Substitutions in a minibinder against an MpsC domain protein

The target is the Na+-translocating membrane potential-generating system MpsC domain-containing protein, or possibly one domain of it.

Target sequence: MNKFEAEFSNLVRAFRKRHMGKGPSKISTTFCKNWAICEMEGNLSPVEKFIATSEDGKQTLRAARTEMVKEIYRKHQPVDMEAFLGAKLVDLFVDIDIERDFGMSIFVFDQDIEKKMKNEP

The site is a mostly helical surface where nonpolar side chains lie alongside acidic ones. A 67-residue minibinder meets it with its second and third helices and the loop between them.

Starting binder sequence: MNRILTKEDIKRIKEAQIIKEKAKTFPIGKNPRVARLIIKAIDKFDDPTDGEIEILQRLIKVIEREE

Here is the predicted structure of the unmutated complex.
Amino acid sequence: MNKFEAEFSNLVRAFRKRHMGKGPSKISTTFCKNWAICEMEGNLSPVEKFIATSEDGKQTLRAARTEMVKEIYRKHQPVDMEAFLGAKLVDLFVDIDIERDFGMSIFVFDQDIEKKMKNEP
Amino acid sequence: MNRILTKEDIKRIKEAQIIKEKAKTFPIGKNPRVARLIIKAIDKFDDPTDGEIEILQRLIKVIEREE
Repeated sequence: MNKFEAEFSNLVRAFRKRHMGKGPSKISTTFCKNWAICEMEGNLSPVEKFIATSEDGKQTLRAARTEMVKEIYRKHQPVDMEAFLGAKLVDLFVDIDIERDFGMSIFVFDQDIEKKMKNEP
Repeated sequence: MNRILTKEDIKRIKEAQIIKEKAKTFPIGKNPRVARLIIKAIDKFDDPTDGEIEILQRLIKVIEREE
């Protein structure tokens, strides 16, 4: 993970902590074309872990959490992330494996961020 | 060590009780297992964070929407 991918990870962790009360314990980011692909571990709070003790709880929590993440980014324009990349967020794909406590987010931007962030001389 | 309740703590406690009362309205035969988990979670955790309150609210919305 290069310096820019690491900084993007820091912005995601901070945004999630600010708006969800907790950020992931481990996050990594890969820039690929116009996508920022984030893998996250340790997402669930103690209350969420309790809900996840049953299969019905896991299924309901997956839906609730996925919707919460999408809504938070929609409601609270991630201006820090957009300013850092010099690009606008145009879409977000989110899922989480509740049993593994492993989440994935694909941030889709309006331009190629992989090339832009390579810091070409 | 002192558990002095702030205004924010009191607000979250009140929000949790509203969620608990809403969860009690789901009848047996529709999403009762998740509703019971929500009630038990609120009883078990007496100091939920803002994020935990929001996820509990969204859990209610998901089960409400499913039936």

Binder helix 2 lies against target Phe50, Asp56 and Thr60, while helix 3 reaches target residues including Val47, Leu61, Ala64 and Met68. The structures and binding outcomes described here are all computed predictions, and none has been measured. Each trial modifies the working design, the best so far, which is initially the starting sequence.

Trial 1. Alanine goes in place of binder Asp50, a helix 3 residue with no lasting target contact. The predicted interface is likely as good as that of the working design. Alanine makes no lasting contact either, so the charge here seems to matter little. The substitution is not kept.

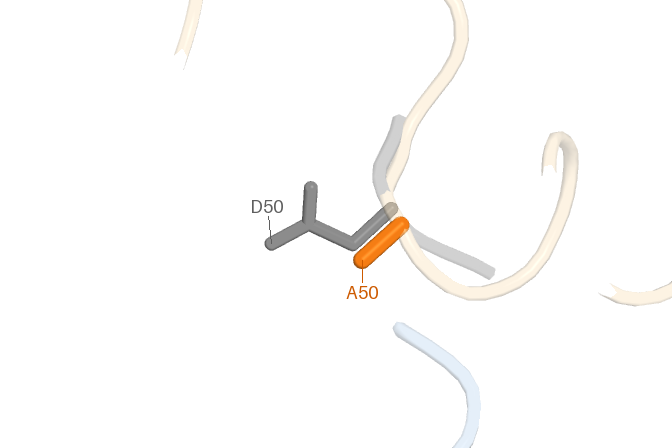
Alanine in place of binder Asp50, with the old side chain gray and the new one orange; target residues, blue in close-ups, are too distant to appear here. These views use one predicted model apiece and draw its polar contacts as dashes; a bond that most other predictions lack is treated as absent in the text.

Trial 2. The binder takes isoleucine in place of Leu37, methionine in place of Ile38, isoleucine in place of Phe45 and valine in place of Ile55. Leu37 and Ile38 graze the target around Ile51, Phe45 rests on target Pro46, Val47 and Phe50, and Ile55 sits among target Glu48, Leu61, Ala64, Arg65 and Met68. With these substitutions, the binder is expected to bind far less tightly, and they are discarded. No reliable bound arrangement emerges. Smaller side chains at 45 and 55 may give up important packing, but no single change can be blamed.

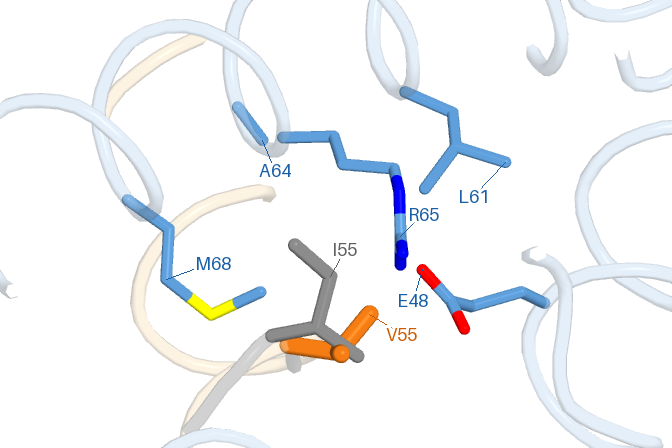
Valine in place of binder Ile55, overlaid on the earlier pose, with target Glu48, Leu61, Ala64, Arg65 and Met68.

Trial 3. Tryptophan goes in place of binder Glu52 in helix 3, which lies against target Ser45 and Val47 and hydrogen bonds to the serine and the valine's backbone. With tryptophan present, predicted binding is greatly reduced, so Glu52 stays. The model cannot place the variant with confidence. A bulky indole cannot accept hydrogen bonds as a carboxylate does, which probably costs the binder an anchor.

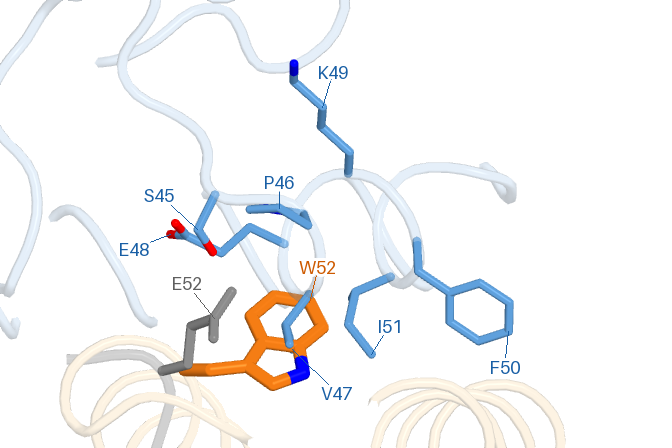
Tryptophan in place of binder Glu52, overlaid on the earlier pose, with target Ser45 through Ile51.

Trial 4. Phenylalanine goes in place of binder Ile55, the helix 3 residue surrounded by target Leu61, Ala64, Met68 and their neighbors. Modelled with the target, this variant is seemingly a much weaker binder, and Ile55 stays. Its position on the target is uncertain. Both side chains are hydrophobic, so the likely difficulty is fitting a broad, rigid ring into a space suited to isoleucine.

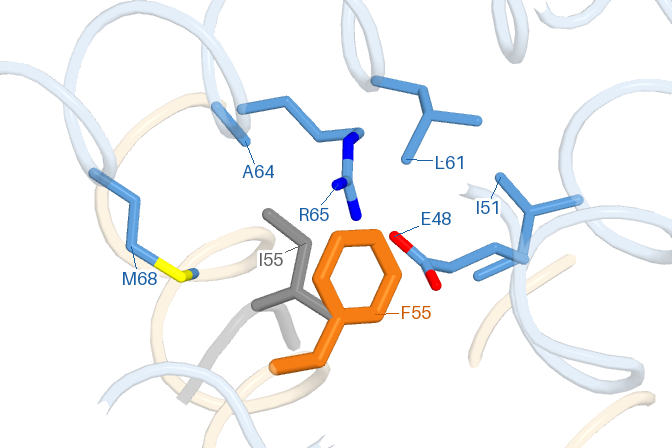
Phenylalanine in place of binder Ile55, with target Glu48, Ile51, Leu61, Ala64, Arg65 and Met68.

Trial 5. Histidine goes in place of binder Arg58 in helix 3, which leans on target Ala64, Met68 and Glu71. Judged against the working design, the predicted hold is neither firmer nor looser. Histidine retains the packing with Ala64 and Met68 and hydrogen bonds to Glu71, apparently a fair exchange. It is not carried forward.

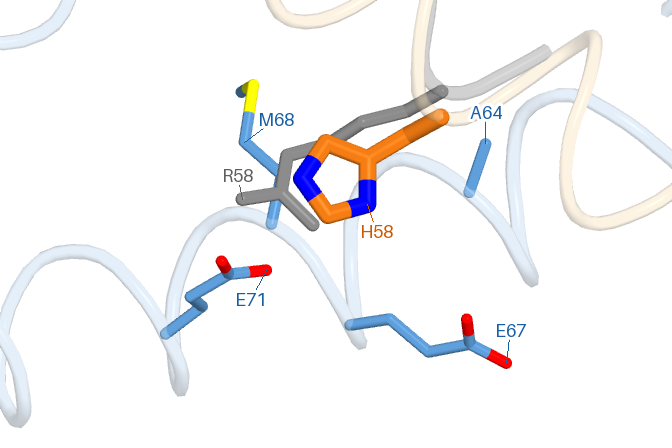
Histidine in place of binder Arg58, with target Ala64, Glu67, Met68 and Glu71.

Trial 6. The binder receives glutamine in place of Leu37, valine in place of Ile55, methionine in place of Leu59 and histidine in place of Ile63. Leu37 and Ile63 only brush the target, whereas Ile55 and Leu59 both press against target Leu61 and Ala64. The variant is predicted to bind far more loosely and is set aside. Gln37 meets target Ile51 and hydrogen bonds to target Thr53 and the Phe50 backbone, while His63 has no stable contact. Val55 loses target Leu61, Ala64 and Arg65, and Met59 also loses Ala64. Thinner packing along helix 3 may outweigh the new polar bonds.

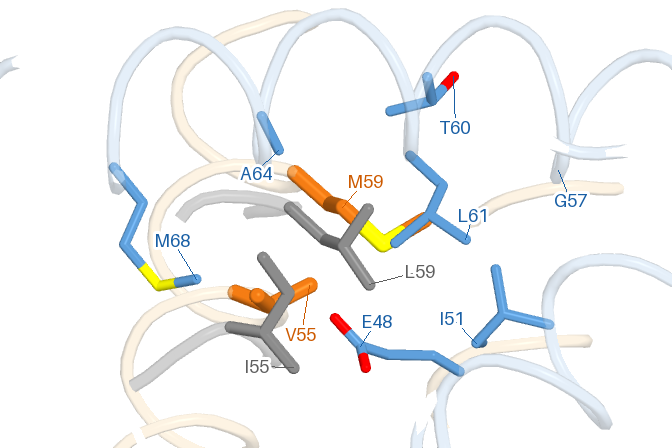
Valine and methionine in place of binder Ile55 and Leu59, with target residues including Ile51, Leu61, Ala64 and Met68.

Trial 7. The binder takes tyrosine in place of both Lys40 and Phe45, valine in place of Ile55 and alanine in place of Val62. Lys40 and Phe45 share target Phe50, Ile55 lies between target Leu61 and Met68, and Val62 covers target Thr60, Ala63 and Ala64. The predicted interface is likely far worse than that of the working design, which stands. No dependable complex is obtained. Every variant with Val55 so far has fared poorly, which casts suspicion on it, although other changes accompany it each time.

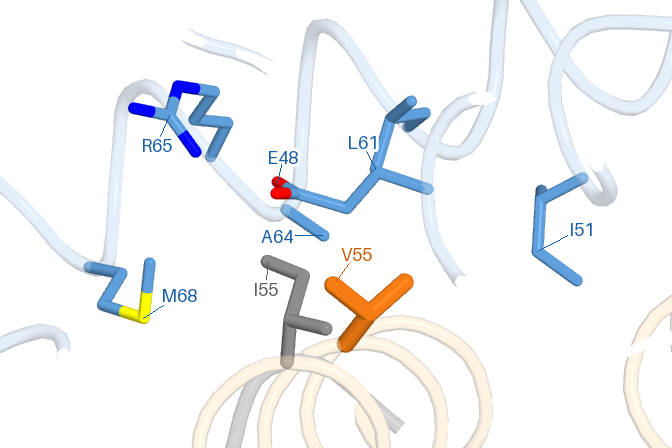
Valine in place of binder Ile55, overlaid on the earlier pose, with target Glu48, Ile51, Leu61, Ala64, Arg65 and Met68.

Trial 8. Glycine goes in place of binder Ile28, which lies in the loop after helix 1 and has no persistent target contact. With glycine, the binder is expected to bind more tightly, and this becomes the working design. Gly28 has no persistent contact either, so its contacts do not explain the gain. Glycine allows unusual backbone angles and might ease the turn into helix 2.

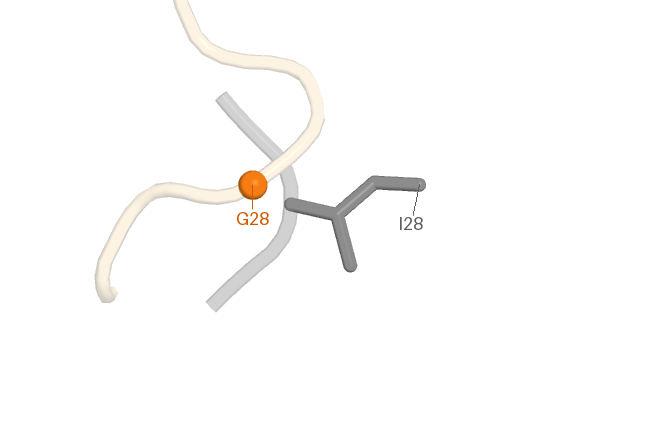
Glycine in place of binder Ile28, with no target residue near enough to draw.

Trial 9. The binder receives proline in place of Leu5, leucine in place of Pro27, phenylalanine in place of Asp47 and methionine in place of Glu54. Of the old residues, only Glu54 in helix 3 consistently touches the target, at Met68. With this set applied, predicted binding is enhanced, and all four join Gly28 in the working design. Met54 reaches target Ile72 as well as Met68, while Leu27 in helix 1 and the loop residues Pro5 and Phe47 form no stable contacts. The added nonpolar packing could help, but so could changes within the binder, and this trial cannot separate them.

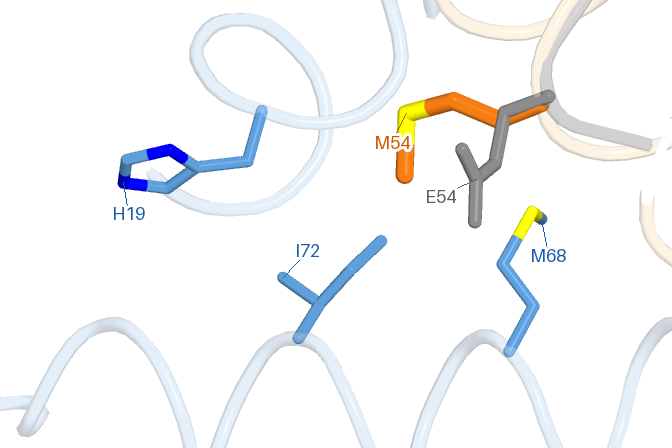
Methionine in place of binder Glu54, with target His19, Met68 and Ile72.

Trial 10. Aspartate goes in place of binder Leu59, which nestles against target Ile51, Thr60, Leu61 and Ala64. In the modelled complex, the variant appears a much weaker binder and is dropped. Asp59 only skims Ile51 and Leu61. A carboxylate is costly to remove from water, and this largely nonpolar patch probably offers little in return.

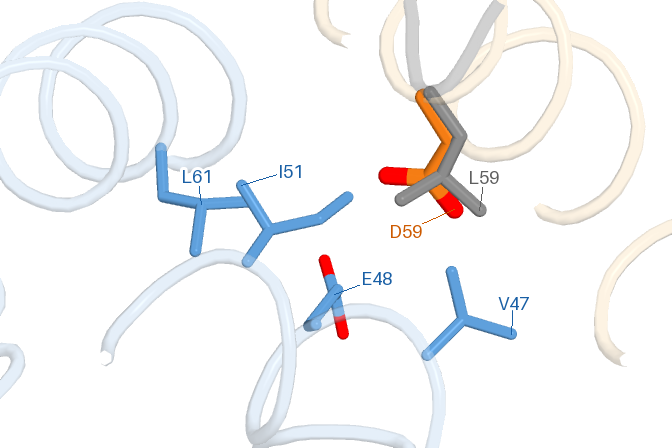
Aspartate in place of binder Leu59, with the old binder overlaid on the new pose beside target Val47, Glu48, Ile51 and Leu61.

Trial 11. The binder takes leucine in place of Val34, methionine in place of Ile38, arginine in place of Lys40 and serine in place of Gly51. In helix 2, Val34 meets target Asp56 and Thr60, Ile38 grazes target Ile51 and Lys40 rests on target Phe50. In helix 3, Gly51 shares a backbone hydrogen bond with target Met20. Against the working design, the predicted hold is far looser, and the set is rejected. Arg40 keeps Phe50 and Ser51 still bonds to Met20, but Leu34 loses Asp56 and Met38 has no stable contact. Although binder Leu37 and Arg58 gain some packing, Leu59 loses target Leu61, and Val62 loses target Ala63 and Ala64. The larger side chains may together shift how helix 3 sits.

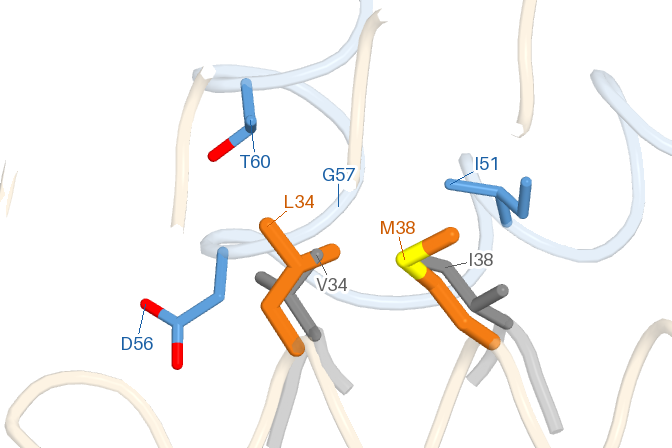
Leucine and methionine in place of binder Val34 and Ile38, with target Ile51, Asp56, Gly57 and Thr60.

Trial 12. The binder receives lysine in place of both Arg33 and Arg58, isoleucine in place of Leu37 and serine in place of Leu59. Arg33 forms a salt bridge with target Asp56, and Arg58 now pairs with target Glu67 and Glu71. Leu37 brushes target Ile51, part of the patch Leu59 covers. The variant is predicted to bind about as before and is not kept. Lys33 loses its bridge, Lys58 retains the one to Glu71, and Ser59 makes only faint contact, while Ile37 settles against Ile51 and may compensate. Tolerance of serine suggests that aspartate's charge, more than its small size, caused the loss in trial 10.

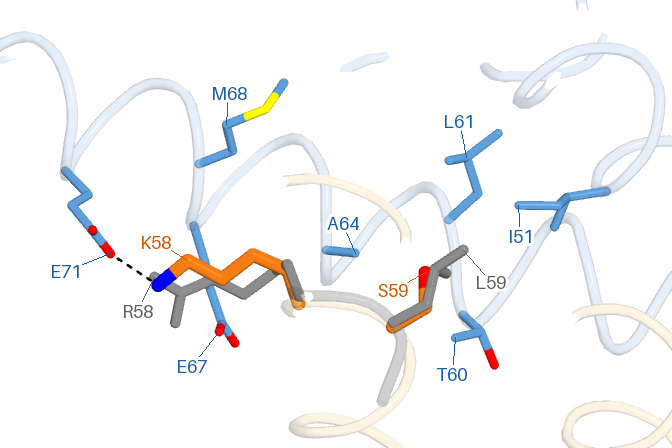
Lysine and serine in place of binder Arg58 and Leu59, with target residues including Thr60, Ala64, Met68 and Glu71.

Trial 13. Glutamate goes in place of binder Arg58, reversing the charge that faces target Glu67 and Glu71. The predicted interface is likely on a par with that of the working design, which is retained. Glu58 lies against target Ala64 and Glu67, but the salt bridges at this position vanish, as does the one from binder Arg65 to Glu67. These ion pairs seem to contribute little, perhaps because water competes for them.

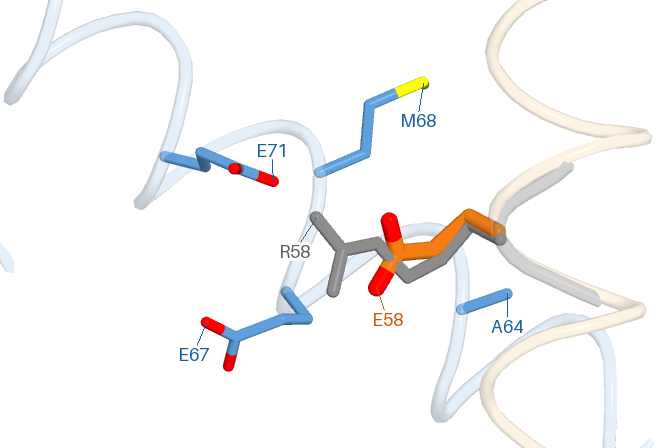
Glutamate in place of binder Arg58, with target Ala64, Glu67, Met68 and Glu71.

Trial 14. The binder takes phenylalanine in place of Leu37, tyrosine in place of Phe45, aspartate in place of Glu52 and valine in place of Leu56. Leu37 lightly touches target Phe50 and its neighbors, and the other three cluster around target Val47. With these changes, the binder is expected to bind far less tightly, and none is kept. Phe37 meets target Phe50 and Ser54, while Tyr45 bonds to the backbone of target Pro46 but leaves Phe50. Asp52 loses the hydrogen bonds to target Ser45 and Val47, and Val56 scarcely reaches Val47. Shortened side chains at 52 and 56 are plausible causes, though neither is isolated.

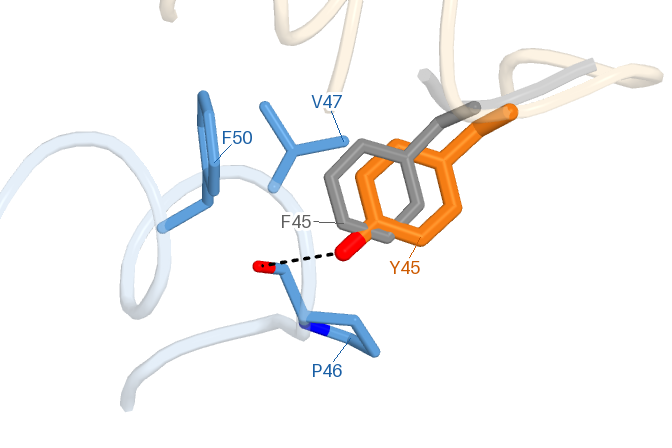
Tyrosine in place of binder Phe45, with target Pro46, Val47 and Phe50.

Trial 15. Alanine again goes in place of binder Asp50, which still lacks a stable target contact in the current working design. With it applied, predicted binding is maintained. Ala50 finds no regular partner, which probably explains the indifference, and Asp50 stays.

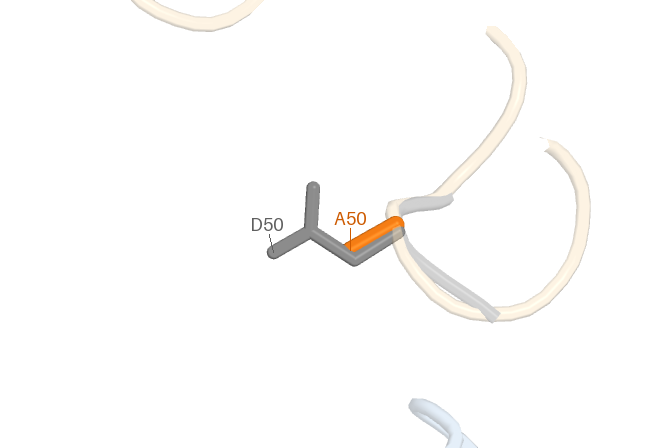
Alanine in place of binder Asp50, with no target residue near enough to draw.

Trial 16. The binder receives leucine in place of both Glu15 and Met54, arginine in place of Lys40 and glutamine in place of Arg58. Glu15 in helix 1 has no regular contact, while Lys40 touches target Phe50, Met54 target Met68 and Ile72, and Arg58 target Ala64, Glu67 and Glu71. As modelled, the variant seems no different as a binder and is not adopted. Leu15 remains without a partner, Arg40 keeps Phe50, and Gln58 keeps Ala64 and hydrogen bonds to Glu67. Leu54 merely grazes target His19 and Met68, hinting that close packing at 54 is dispensable.

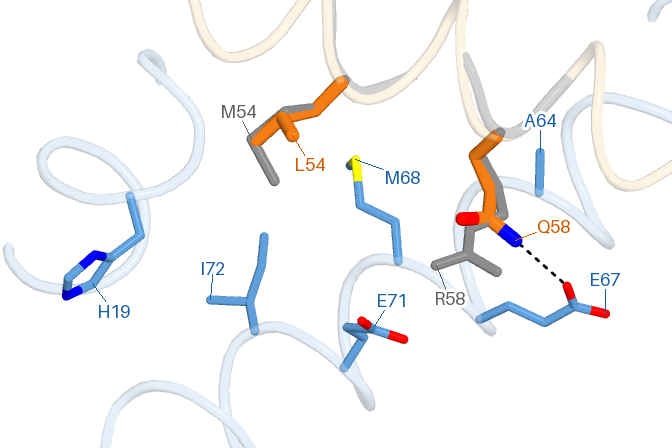
Glutamine and leucine in place of binder Arg58 and Met54, with target His19, Ala64, Glu67, Met68, Glu71 and Ile72.

Trial 17. Lysine goes in place of binder Pro32, a helix 2 residue without sustained target contact. Compared with the working design, the predicted hold is about as firm, and Pro32 remains. Lys32 also makes no sustained contact, so neither the rigid ring nor the added charge appears important.

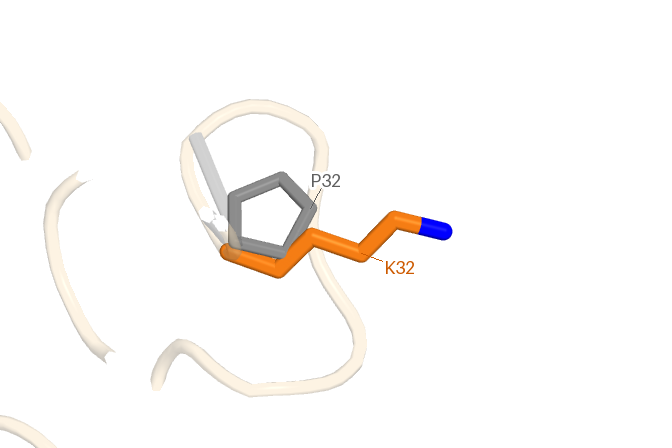
Lysine in place of binder Pro32, with no target residue near enough to draw.

Trial 18. Lysine alone goes in place of binder Arg58, the partner of target Ala64, Glu67 and Glu71. Once it is introduced, the binder is predicted to bind as before, and Arg58 stays. Lys58 lies on target Ala64 and Met68 and bridges to Glu71 only. Every residue tried here keeps the Ala64 contact, so modest packing may be all this position needs.

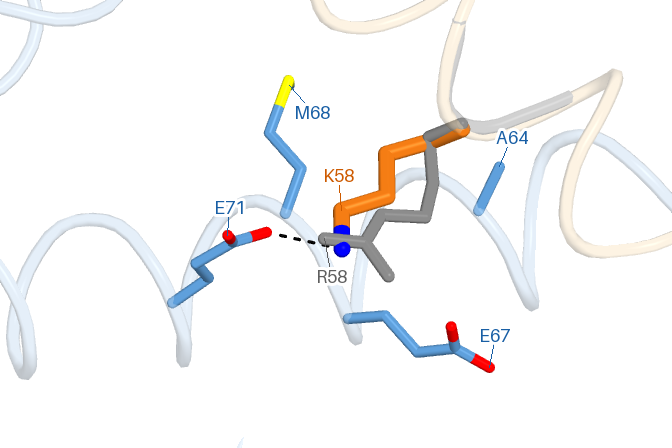
Lysine in place of binder Arg58, with target Ala64, Glu67, Met68 and Glu71.

Trial 19. The original glutamate returns in place of binder Met54, which touches target Met68 and Ile72. The predicted interface is likely equal to that of the working design, so Met54 remains. Glu54 keeps Met68 but loses Ile72, and binder Arg58 gains packing against target Glu71. The improvement in trial 9 therefore probably owes more to one or more of Pro5, Leu27 and Phe47, in a way their contacts do not reveal.

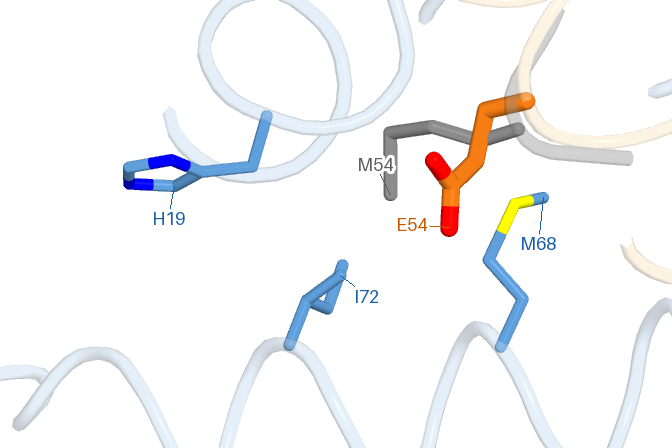
Glutamate in place of binder Met54, with target His19, Met68 and Ile72.

The best design overall is that of trial 9, which carries Pro5, Leu27, Gly28, Phe47 and Met54. It is predicted to bind far better than the starting design, and its interface is modelled with confidence.

Final binder sequence: MNRIPTKEDIKRIKEAQIIKEKAKTFLGGKNPRVARLIIKAIDKFDFPTDGEIMILQRLIKVIEREE

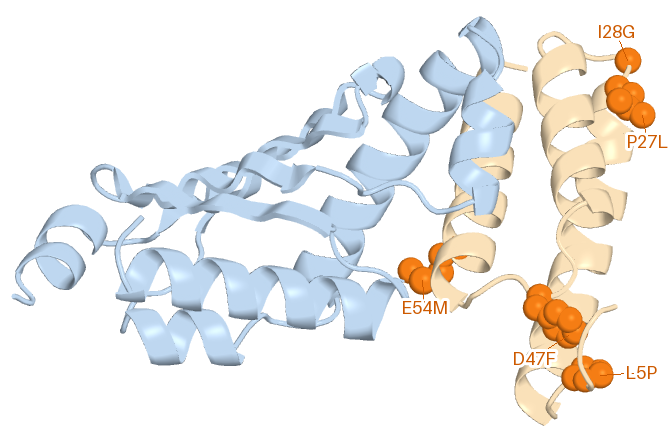
The whole final complex, with the target pale blue, the binder pale orange and side chains that differ from the start as orange spheres.

For this target, the predictions favor a closely fitted aliphatic face on binder helix 3 beside a polar anchor. Single substitutions give the clearest support to isoleucine at 55, against target Leu61, Ala64 and Met68, and to glutamate at 52, hydrogen bonded to target Ser45 and the Val47 backbone. Binder position 59 favors an uncharged residue, with leucine filling the space. Binder Val34, Phe45, Leu56 and Val62 extend the nonpolar contact and seem worth keeping, although they are changed only in combinations.

Binder positions 54 and 58 accept varied chemistry, and the predicted gains appear to come from outside the contact surface, with glycine at 28 and the group at 5, 27 and 47. The changes the predictions most clearly disfavor are a bulky aromatic ring at 52 or 55 and a negative charge at 59, with valine at 55 also suspect.